# Mutating a minibinder against Escherichia coli YeaE

The target is the putative oxidoreductase YeaE from Escherichia coli.

Target sequence, possibly a single domain: MVGEALTGLRDNVFLVSKVYPWNAGGQKAINACEASLRRLNTDYLDLYLLHWSGSFAFEETVAAMEKLIAQGKIRRWGVF

Starting binder sequence: MSEEEELRLLIELVKEEAKERGFEPYSSGKVIVIADDEDNGETTIIEAENDEVLEKVLKKAIKYYKNVYVFNESSPGDFDIVEV

Predicted structure:
């Protein structure tokens, strides 16, 4: 479905997802990333952006992002 | 800061990150598709390698997303936003 938009084109795009504030940290950000990968039918995002919110523990969020990187699900992340 | 200023900064961040990772698209100003998906709580931003890829991505994106925009940058800081 939406993943068909990138079929055959994955290496020809730079793919970014920015999640809304209520998913922007911790385990919620992991869950949202995995859902995005399924919708986009891809194994990875080039860049994953978390909307700043102040609601999530910083250390927990950093650990979550490092886990996604180690699993190859995102190449880089940031807060925007 | 205005909504337009925030969007400009976001697009510039995406372009800089892509360039740092070796992704340098065709020099036209029509390289970024933005799809806002309120139902899934995310904004998907796709920078296409060239105009041919952009056209293919855009044609499919408008079938799956309700809110699709193309940013056309004619010079640094001079953006046109085209709703599709």
């Amino acid at each position: 479905m939406v993943g068909e938009a990138l079929t055959g084109l994955r290496d020809n795009v730079f793919l970014v997802s920015k999640v809304y504030p209520w998913n922007a940290g911790g385990q919620k950000a992991i869950n949202a990333c995995e859902a995005s990968l399924r919708r986009l039918n891809t194994d990875y995002l080039d860049l994953y952006l978390l909307h700043w919110s102040g609601s999530f523990a910083f250390e927990e969020t950093v650990a979550a992002m490092e886990k996604l990187i180690a699993q190859g699900k995102i190449r880089r992340w940031g807060v925007f | 800061m205005s909504e337009e200023e925030e969007l400009r900064l976001l697009i510039e961040l995406v372009k800089e990150e892509a360039k740092e990772r070796g992704f340098e698209p065709y020099s036209s100003g029509k390289v970024i598709v933005i799809a806002d998906d309120e139902d899934n709580g995310e904004t998907t931003i796709i920078e296409a390698e060239n105009d041919e890829v952009l056209e293919k991505v855009l044609k499919k994106a408008i079938k799956y997303y309700k809110n699709v925009y193309v940013f056309n940058e004619s010079s640094p800081g001079d953006f046109d936003i085209v709703e599709v």

All structures and binding outcomes here are computed predictions, untested by experiment.

## p.Leu13Ile + p.Ala61Phe

Q: Up, down, or flat: predicted binding after p.Leu13Ile + p.Ala61Phe in the starting binder?

A: Up. Binder Ala61 has no stable partner, whereas the larger Phe61 reaches from the second helix to target Val2. In the first helix, Ile13 keeps leucine's contacts with target Leu49 and Phe80. Binder Thr43 gains packing against target Lys18, while binder Tyr64 loses target Met1. The added hydrophobic contact may help, but neither mutation is tested alone. This mutant becomes the parent sequence, the best design so far and the basis for further mutations.

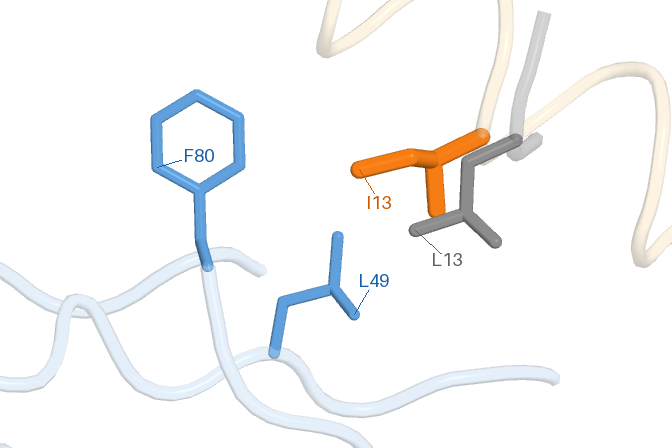
Binder p.Leu13Ile beside target Leu49 and Phe80, with the old side chain gray, the new one orange and target residues blue. Dashes in these pictures mark polar contacts in a single prediction; only those that persist from model to model count as bonds in the text.

## p.Thr44Ile + p.Glu49Asp

Q: Does p.Thr44Ile + p.Glu49Asp improve complementarity with the target?

A: No, predicted binding is about the same. In the binder's second strand, replacing Thr44 with isoleucine trades contact with target Leu40 for target Ser17. Binder loop residue Asp49, though shorter than glutamate, preserves the hydrogen bonding and packing with target Asn12. The parent sequence stays.

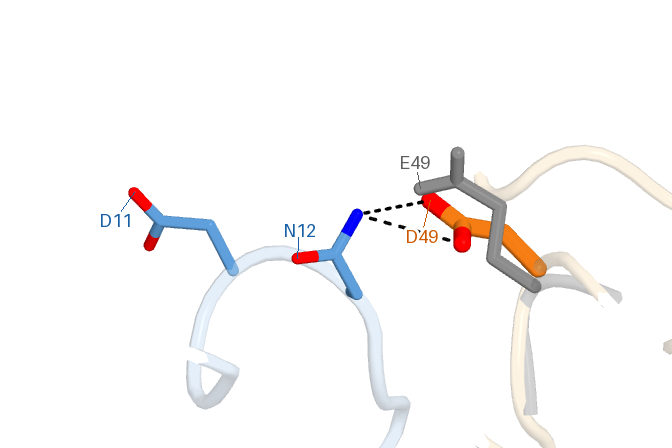
Binder p.Glu49Asp beside target Asp11 and Asn12.

## p.Glu6Gly + p.Glu47Asn

Q: What's the binding verdict on p.Glu6Gly + p.Glu47Asn?

A: Unfavorable: weaker predicted binding. Binder Glu6 rests against target Phe80, which Gly6 hardly reaches, and glycine may also destabilize the first helix. Binder strand residue 47 keeps its backbone hydrogen bond to target Phe14. The contacts point toward position 6 without excluding a cost at 47. Neither mutation is kept.

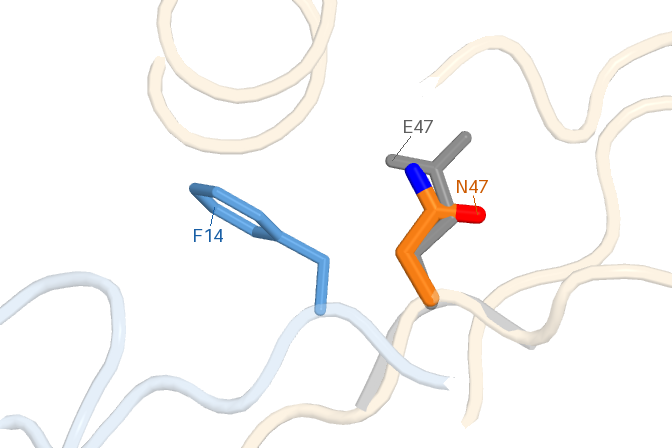
Binder p.Glu47Asn beside target Phe14.

## p.Leu10Tyr + p.Glu42Asn

Q: With p.Leu10Tyr + p.Glu42Asn, is binding tightened or loosened?

A: Greatly loosened, by the look of the prediction. Binder Glu42, in the second strand, forms a salt bridge with target Arg39 and hydrogen bonds with Ser17 and Ser36. Neutral Asn42 retains only the Ser36 bond and touches target Val19. Binder Tyr10 adds target Leu49 to leucine's contacts, but packing fades at binder Thr43, Ile45 and Val53. The missing charge pair is a plausible cause, and the mutant is dropped.

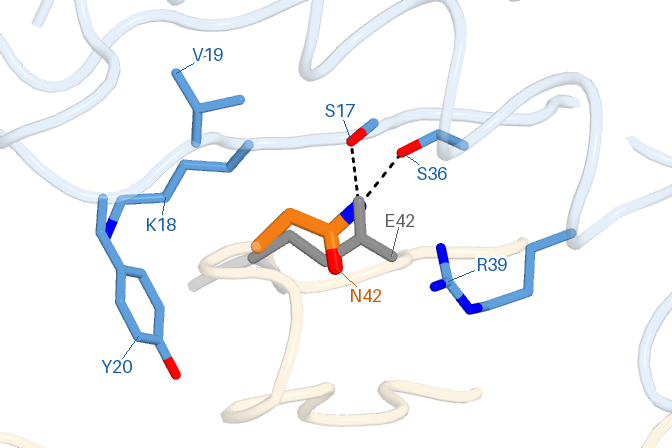
Binder p.Glu42Asn with target Ser17, Val19, Ser36 and Arg39.

## p.Ile45Glu + p.Lys60Met

Q: What does p.Ile45Glu + p.Lys60Met do to the strength of the complex?

A: It weakens the predicted complex severely. In the parent sequence, binder Ile45 meets target Val16 through both backbone and side chain, and binder Lys60 lies against target Ala5. The mutant cannot be placed reliably, so its contacts are unknown. A charge beside hydrophobic Val16 could be costly, since carboxylates resist leaving water. The parent sequence stays.

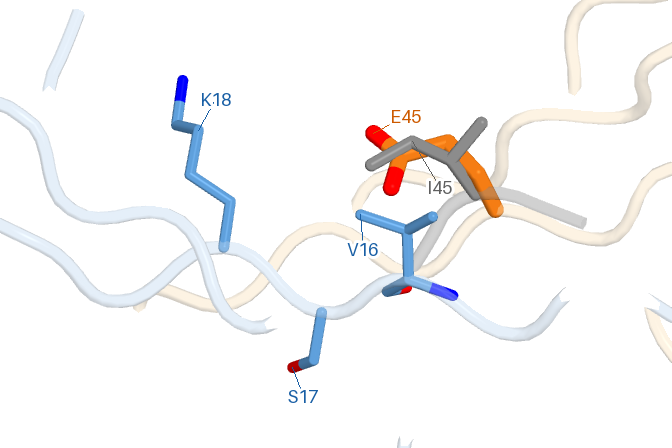
Binder p.Ile45Glu with target Val16, Ser17 and Lys18.

## p.Glu42Arg + p.Lys56Gln

Q: Up, down, or flat: predicted binding after p.Glu42Arg + p.Lys56Gln?

A: Down. Binder Arg42 still hydrogen-bonds to target Ser36, but puts a positive charge near target Arg39, formerly glutamate's salt-bridge partner. Binder Asn40 also loses touch with Arg39. On the second helix, Gln56 contacts target Leu9 as lysine does. Repulsion probably outweighs the contacts gained by binder Glu38, Lys60 and Tyr64. Neither mutation is kept.

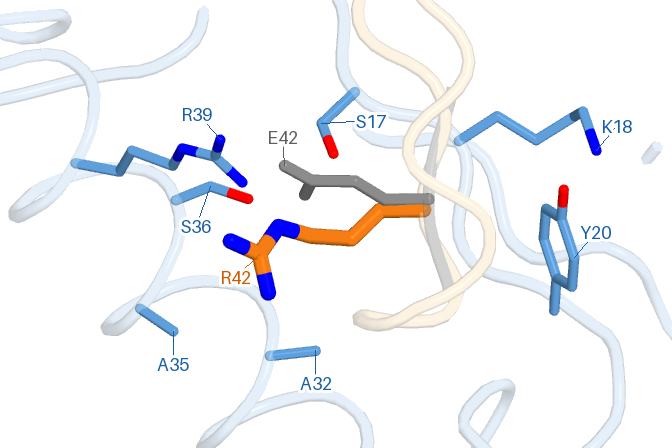
Binder p.Glu42Arg with target Ser17, Ser36 and Arg39.

## p.Glu6Lys + p.Ala48Val

Q: Does p.Glu6Lys + p.Ala48Val improve complementarity at the interface?

A: No, predicted binding worsens. Binder Lys6 only grazes target Phe80, where glutamate sits closely, and binder Ile13 loses target Leu49. Binder strand residue 48 remains at the fringe of target Asn12 and Val13 despite its added bulk. Looser packing along the first helix may be responsible. The mutant is dropped.

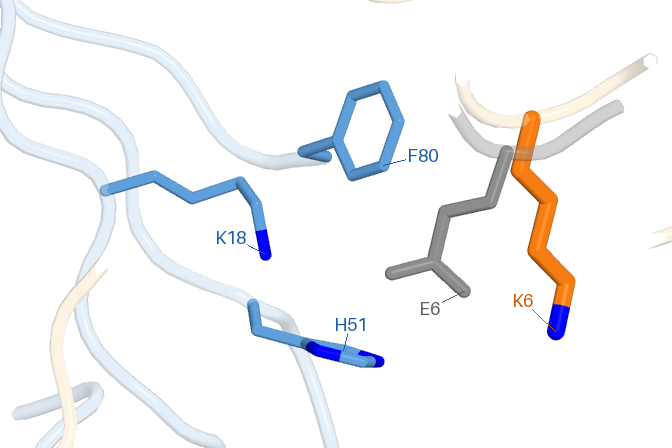
Binder p.Glu6Lys with target Lys18, His51 and Phe80.

## p.Ile13Val + p.Glu17Asp

Q: What's the binding verdict on p.Ile13Val + p.Glu17Asp?

A: Unfavorable: binding is expected to weaken. Both mutations shorten side chains on the binder's first helix. Val13 still meets target Leu49 and Phe80. Asp17 keeps target Leu47 and the salt bridge to target Arg76, but leans on that arginine instead of target Phe14. Reach therefore seems to matter even when chemistry is conserved. The parent sequence stays.

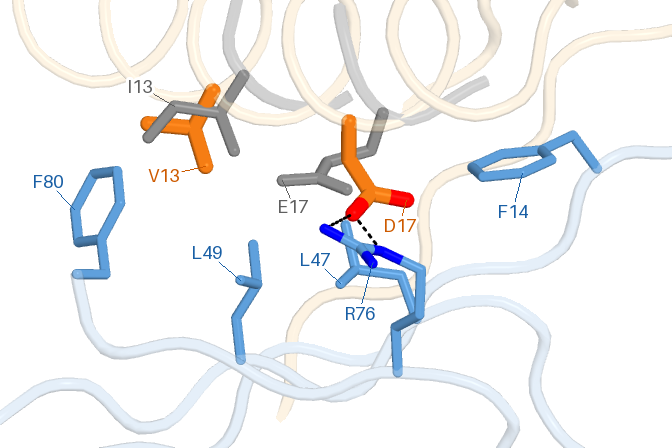
Binder p.Ile13Val + p.Glu17Asp with target Phe14, Leu47, Leu49, Arg76 and Phe80.

## p.Phe23Met + p.Val53Ala

Q: With p.Phe23Met + p.Val53Ala, is binding tightened or loosened?

A: Much loosened, according to the prediction. Binder loop residue Phe23 covers target Asn12, Val13 and Phe14, while Val53 on the second helix touches target Leu9 and Asn12. Met23 and Ala53 each lose Asn12 and keep the rest. A flexible chain and a methyl group may enclose this target loop less well than a ring and a branched side chain. Neither is kept.

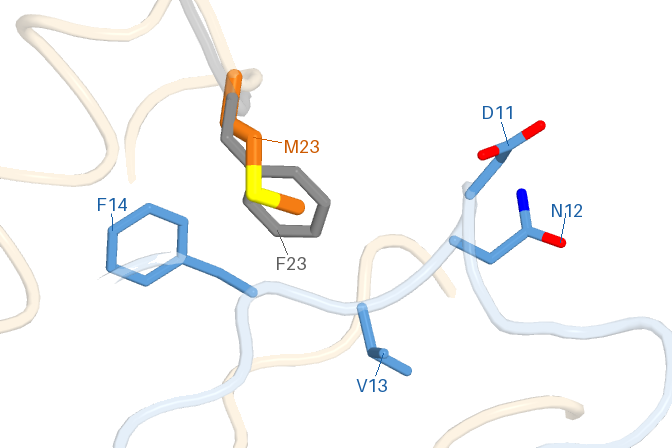
Binder p.Phe23Met with target Asp11, Asn12, Val13 and Phe14.

## p.Glu38Asp + p.Asn40Arg + p.Ile45Ala + p.Leu54Ala

Q: What does p.Glu38Asp + p.Asn40Arg + p.Ile45Ala + p.Leu54Ala do to the strength of the complex?

A: It strengthens the predicted complex. Binder loop residue Asp38 hydrogen-bonds to target Tyr20, which Glu38 scarcely meets, although binder Asp36 gives up its own bond there. Binder Arg40 lies against target Arg39 as asparagine does, now bringing like charges together. Binder Ala45 keeps the backbone bond to target Val16 without isoleucine's packing, and position 54 has no lasting target contact either way. Binder Leu10 and Val14 lose target Lys18 and Phe14, respectively.

These contacts do not readily explain the gain, and no single mutation can be credited. This mutant becomes the parent sequence.

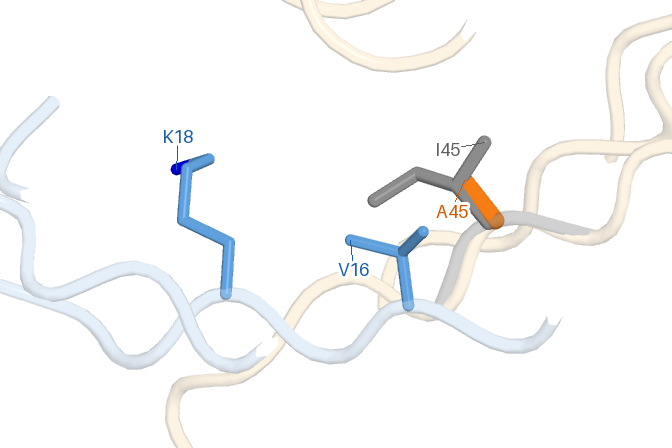
Binder p.Ile45Ala beside target Val16 and Lys18.

## p.Arg21Glu + p.Ala45Leu

Q: Up, down, or flat: predicted binding after p.Arg21Glu + p.Ala45Leu?

A: Down. On the binder's first helix, Glu21 replaces a like-charge encounter with target Arg76 by a salt bridge. Binder Leu45 restores packing against target Val16, and binder Leu10 and Val14 regain their lost contacts. Although binder Glu17 loses target Phe14, most changes look helpful, leaving the decline largely unexplained. The mutant is dropped.

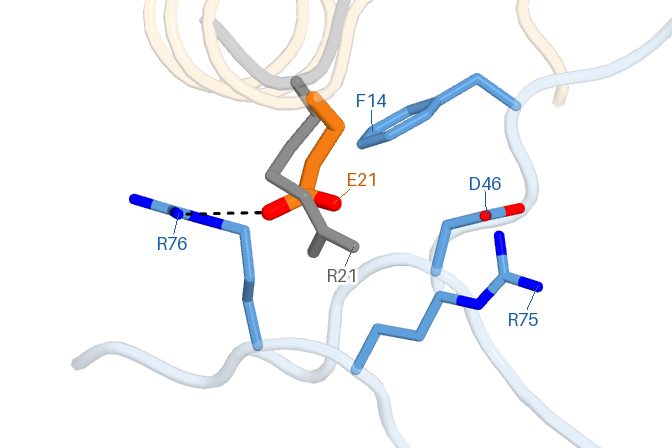
Binder p.Arg21Glu with target Phe14, Asp46, Arg75 and Arg76.

## p.Ala45Tyr + p.Tyr64Phe

Q: Does p.Ala45Tyr + p.Tyr64Phe improve complementarity with the target?

A: No, modelled binding worsens. Binder Tyr45 adds packing against target Val16. Binder Phe64, lacking the hydroxyl, keeps target Val2 but loses its hydrogen bond and packing with Met1. Binder Val14 and Phe23 gain contacts, yet Glu17 and Arg21 leave target Phe14, and Glu17 loses its salt bridge to target Arg76. Either the missing hydroxyl or rearrangement around the bulky Tyr45 could be responsible. The parent sequence stays.

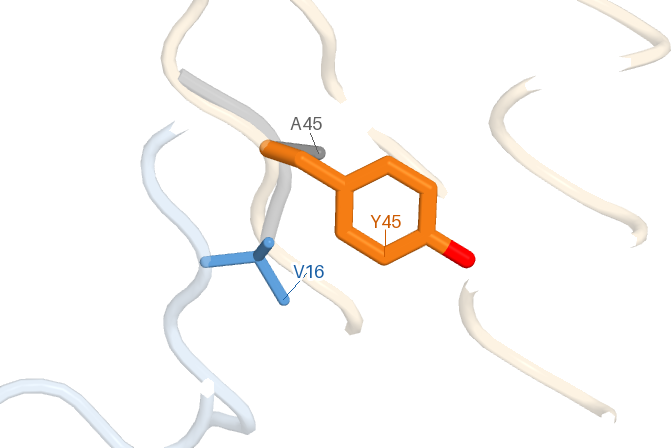
Binder p.Ala45Tyr beside target Val16.

## p.Ala18Ile + p.Glu20Met + p.Glu42Asn + p.Val57Ile

Q: What's the binding verdict on p.Ala18Ile + p.Glu20Met + p.Glu42Asn + p.Val57Ile?

A: Unfavorable: far weaker predicted binding. Binder Met20 forfeits the salt bridge to target Arg76, and Asn42 the one to target Arg39, despite hydrogen-bonding to target Ser17 and Ser36. Binder Ile18 stays on target Phe14, while Ile57 makes fuller contact with target Leu6 and Leu9. Elsewhere, binder Arg21 pairs with target Asp46, and binder Phe23 loses target Asn12 and Val13. Removing the acids probably costs more than the new contacts return. The mutant is dropped.

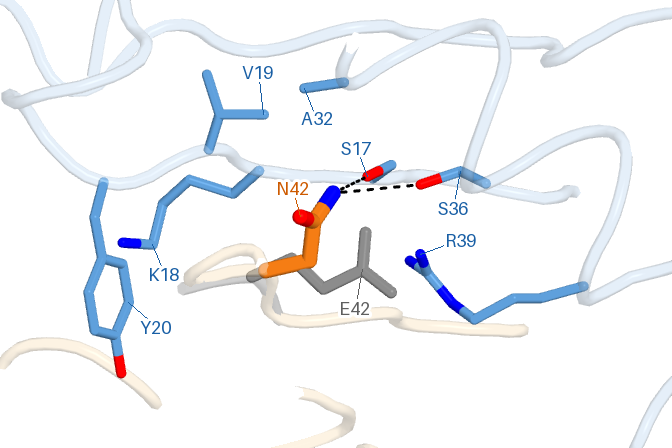
Binder p.Glu42Asn among target Ser17, Tyr20, Ser36 and Arg39.

## p.Asp36Phe + p.Arg40Glu + p.Glu42Tyr + p.Phe61Leu

Q: With p.Asp36Phe + p.Arg40Glu + p.Glu42Tyr + p.Phe61Leu, is binding tightened or loosened?

A: Sharply loosened, by the look of the model. The salt bridge to target Arg39 moves from binder position 42 to Glu40. Binder Tyr42 touches target Val19 and hydrogen-bonds to Arg39, but loses Ser36. Binder Leu61 retains target Ala5 without reaching Val2, and binder position 36 still only brushes target Tyr20. An acid at 40 may be no substitute for Glu42, though the other mutations cloud that inference. None is kept.

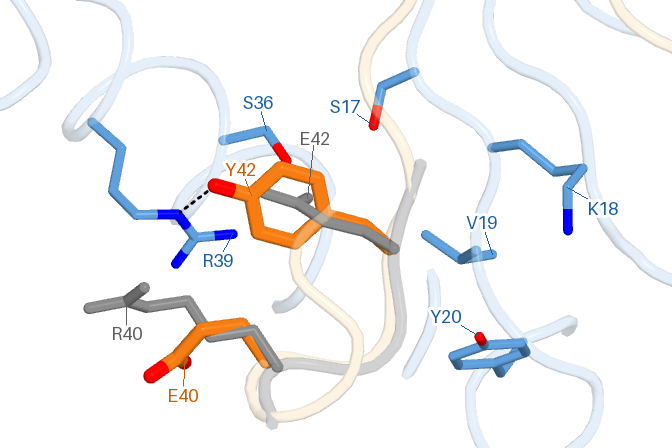
Binder p.Arg40Glu + p.Glu42Tyr with target Val19, Tyr20, Ser36 and Arg39.

## p.Leu10Glu + p.Glu42Arg + p.Glu47Asp + p.Lys56Arg

Q: What does p.Leu10Glu + p.Glu42Arg + p.Glu47Asp + p.Lys56Arg do to the strength of the complex?

A: It weakens the predicted complex greatly. Binder Arg42 bonds to the backbone of target Lys18 but abandons Ser36 and Arg39, and binder Asp47 loses backbone pairing with target Phe14. Binder Asp38 also releases target Tyr20. Binder Glu10 adds a salt bridge to target Lys18, while Arg56 stays on target Leu9. Losses along the second strand and its adjoining loop seem to dominate. The parent sequence stays.

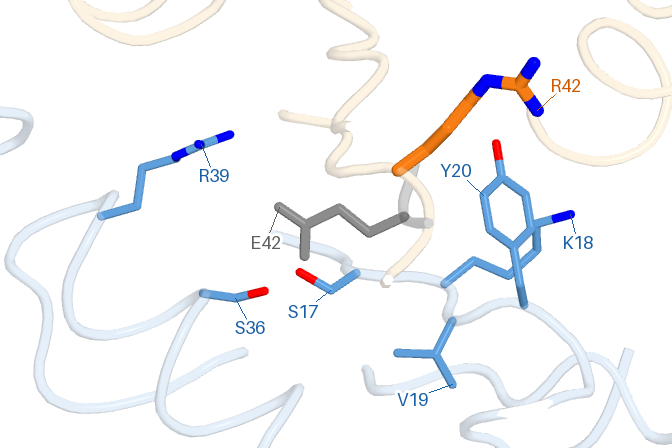
Binder p.Glu42Arg among target Lys18, Tyr20, Ser36 and Arg39.

## p.Glu17Lys + p.Arg40Trp + p.Ile46Glu + p.Ala48Pro

Q: Up, down, or flat: predicted binding after p.Glu17Lys + p.Arg40Trp + p.Ile46Glu + p.Ala48Pro?

A: Far down. No dependable bound arrangement emerges, so explanations rest on the parent sequence. Binder Lys17 reverses a charge paired with target Arg76, and Trp40 adds bulk beside target Arg39. Binder Glu46 puts a charge where isoleucine meets target Val13 and Leu15. Pro48, lacking a backbone amide hydrogen, could distort the binder's strand. Any of these might contribute, and none is kept.

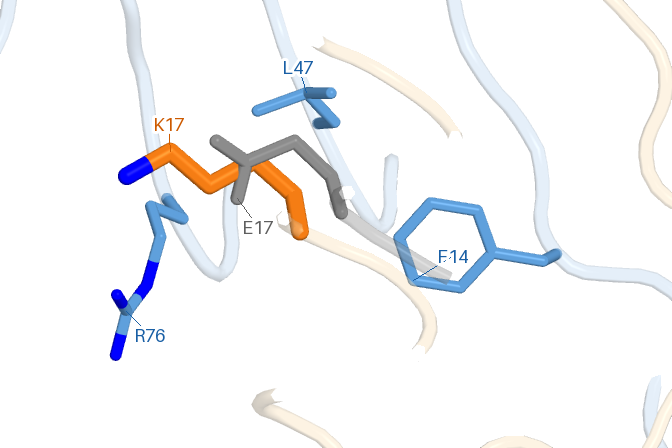
Binder p.Glu17Lys with target Phe14, Leu47 and Arg76.

## What the target wants from a binder

The best design carries p.Leu13Ile + p.Glu38Asp + p.Asn40Arg + p.Ile45Ala + p.Leu54Ala + p.Ala61Phe. Its interface is confidently modelled, and its predicted binding is far better than the starting binder's.

Final binder sequence: MSEEEELRLLIEIVKEEAKERGFEPYSSGKVIVIADDDDRGETTAIEAENDEVAEKVLKKFIKYYKNVYVFNESSPGDFDIVEV

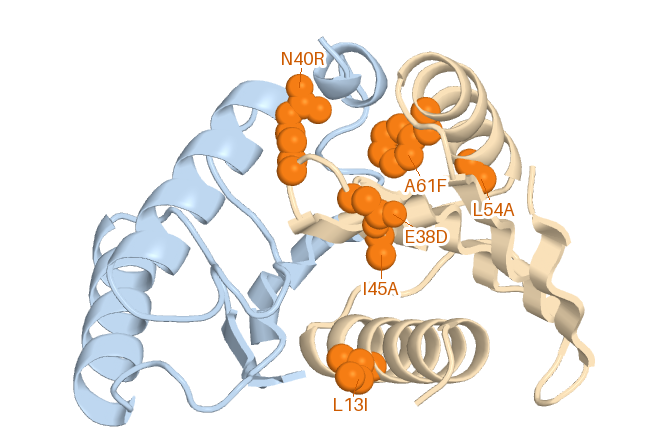
The final complex, with the target pale blue, the binder pale orange and side chains that differ from the start as orange spheres.

The predictions favor a binder that pairs its backbone at positions 41, 43, 45, 47 and 49 with target Tyr20, Lys18, Val16, Phe14 and Asn12. Hydrophobic side chains flank this strand. Binder Leu9, Leu10 and Ile13 cover target Phe80, binder Phe23 and Val53 enclose target Asn12, binder Ile46 meets target Val13 and Leu15, and binder Phe61 and Tyr64 set aromatic rings against target Val2.

They also favor glutamates facing the target's arginines: binder positions 17 and 20 for Arg76, and 42 for Arg39. Every mutant replacing Glu42 fares worse, although each carries other mutations too. Alanine suffices at binder position 45, and aspartate at 38 offers a hydrogen bond to target Tyr20.

With the same caution about combined mutations, the predictions argue against acids at binder positions 45 and 46, enlarging Ala45, and trimming side chains that reach target Asn12, Phe14 or Phe80. They favor preserving these contacts over trading them for a new salt bridge elsewhere.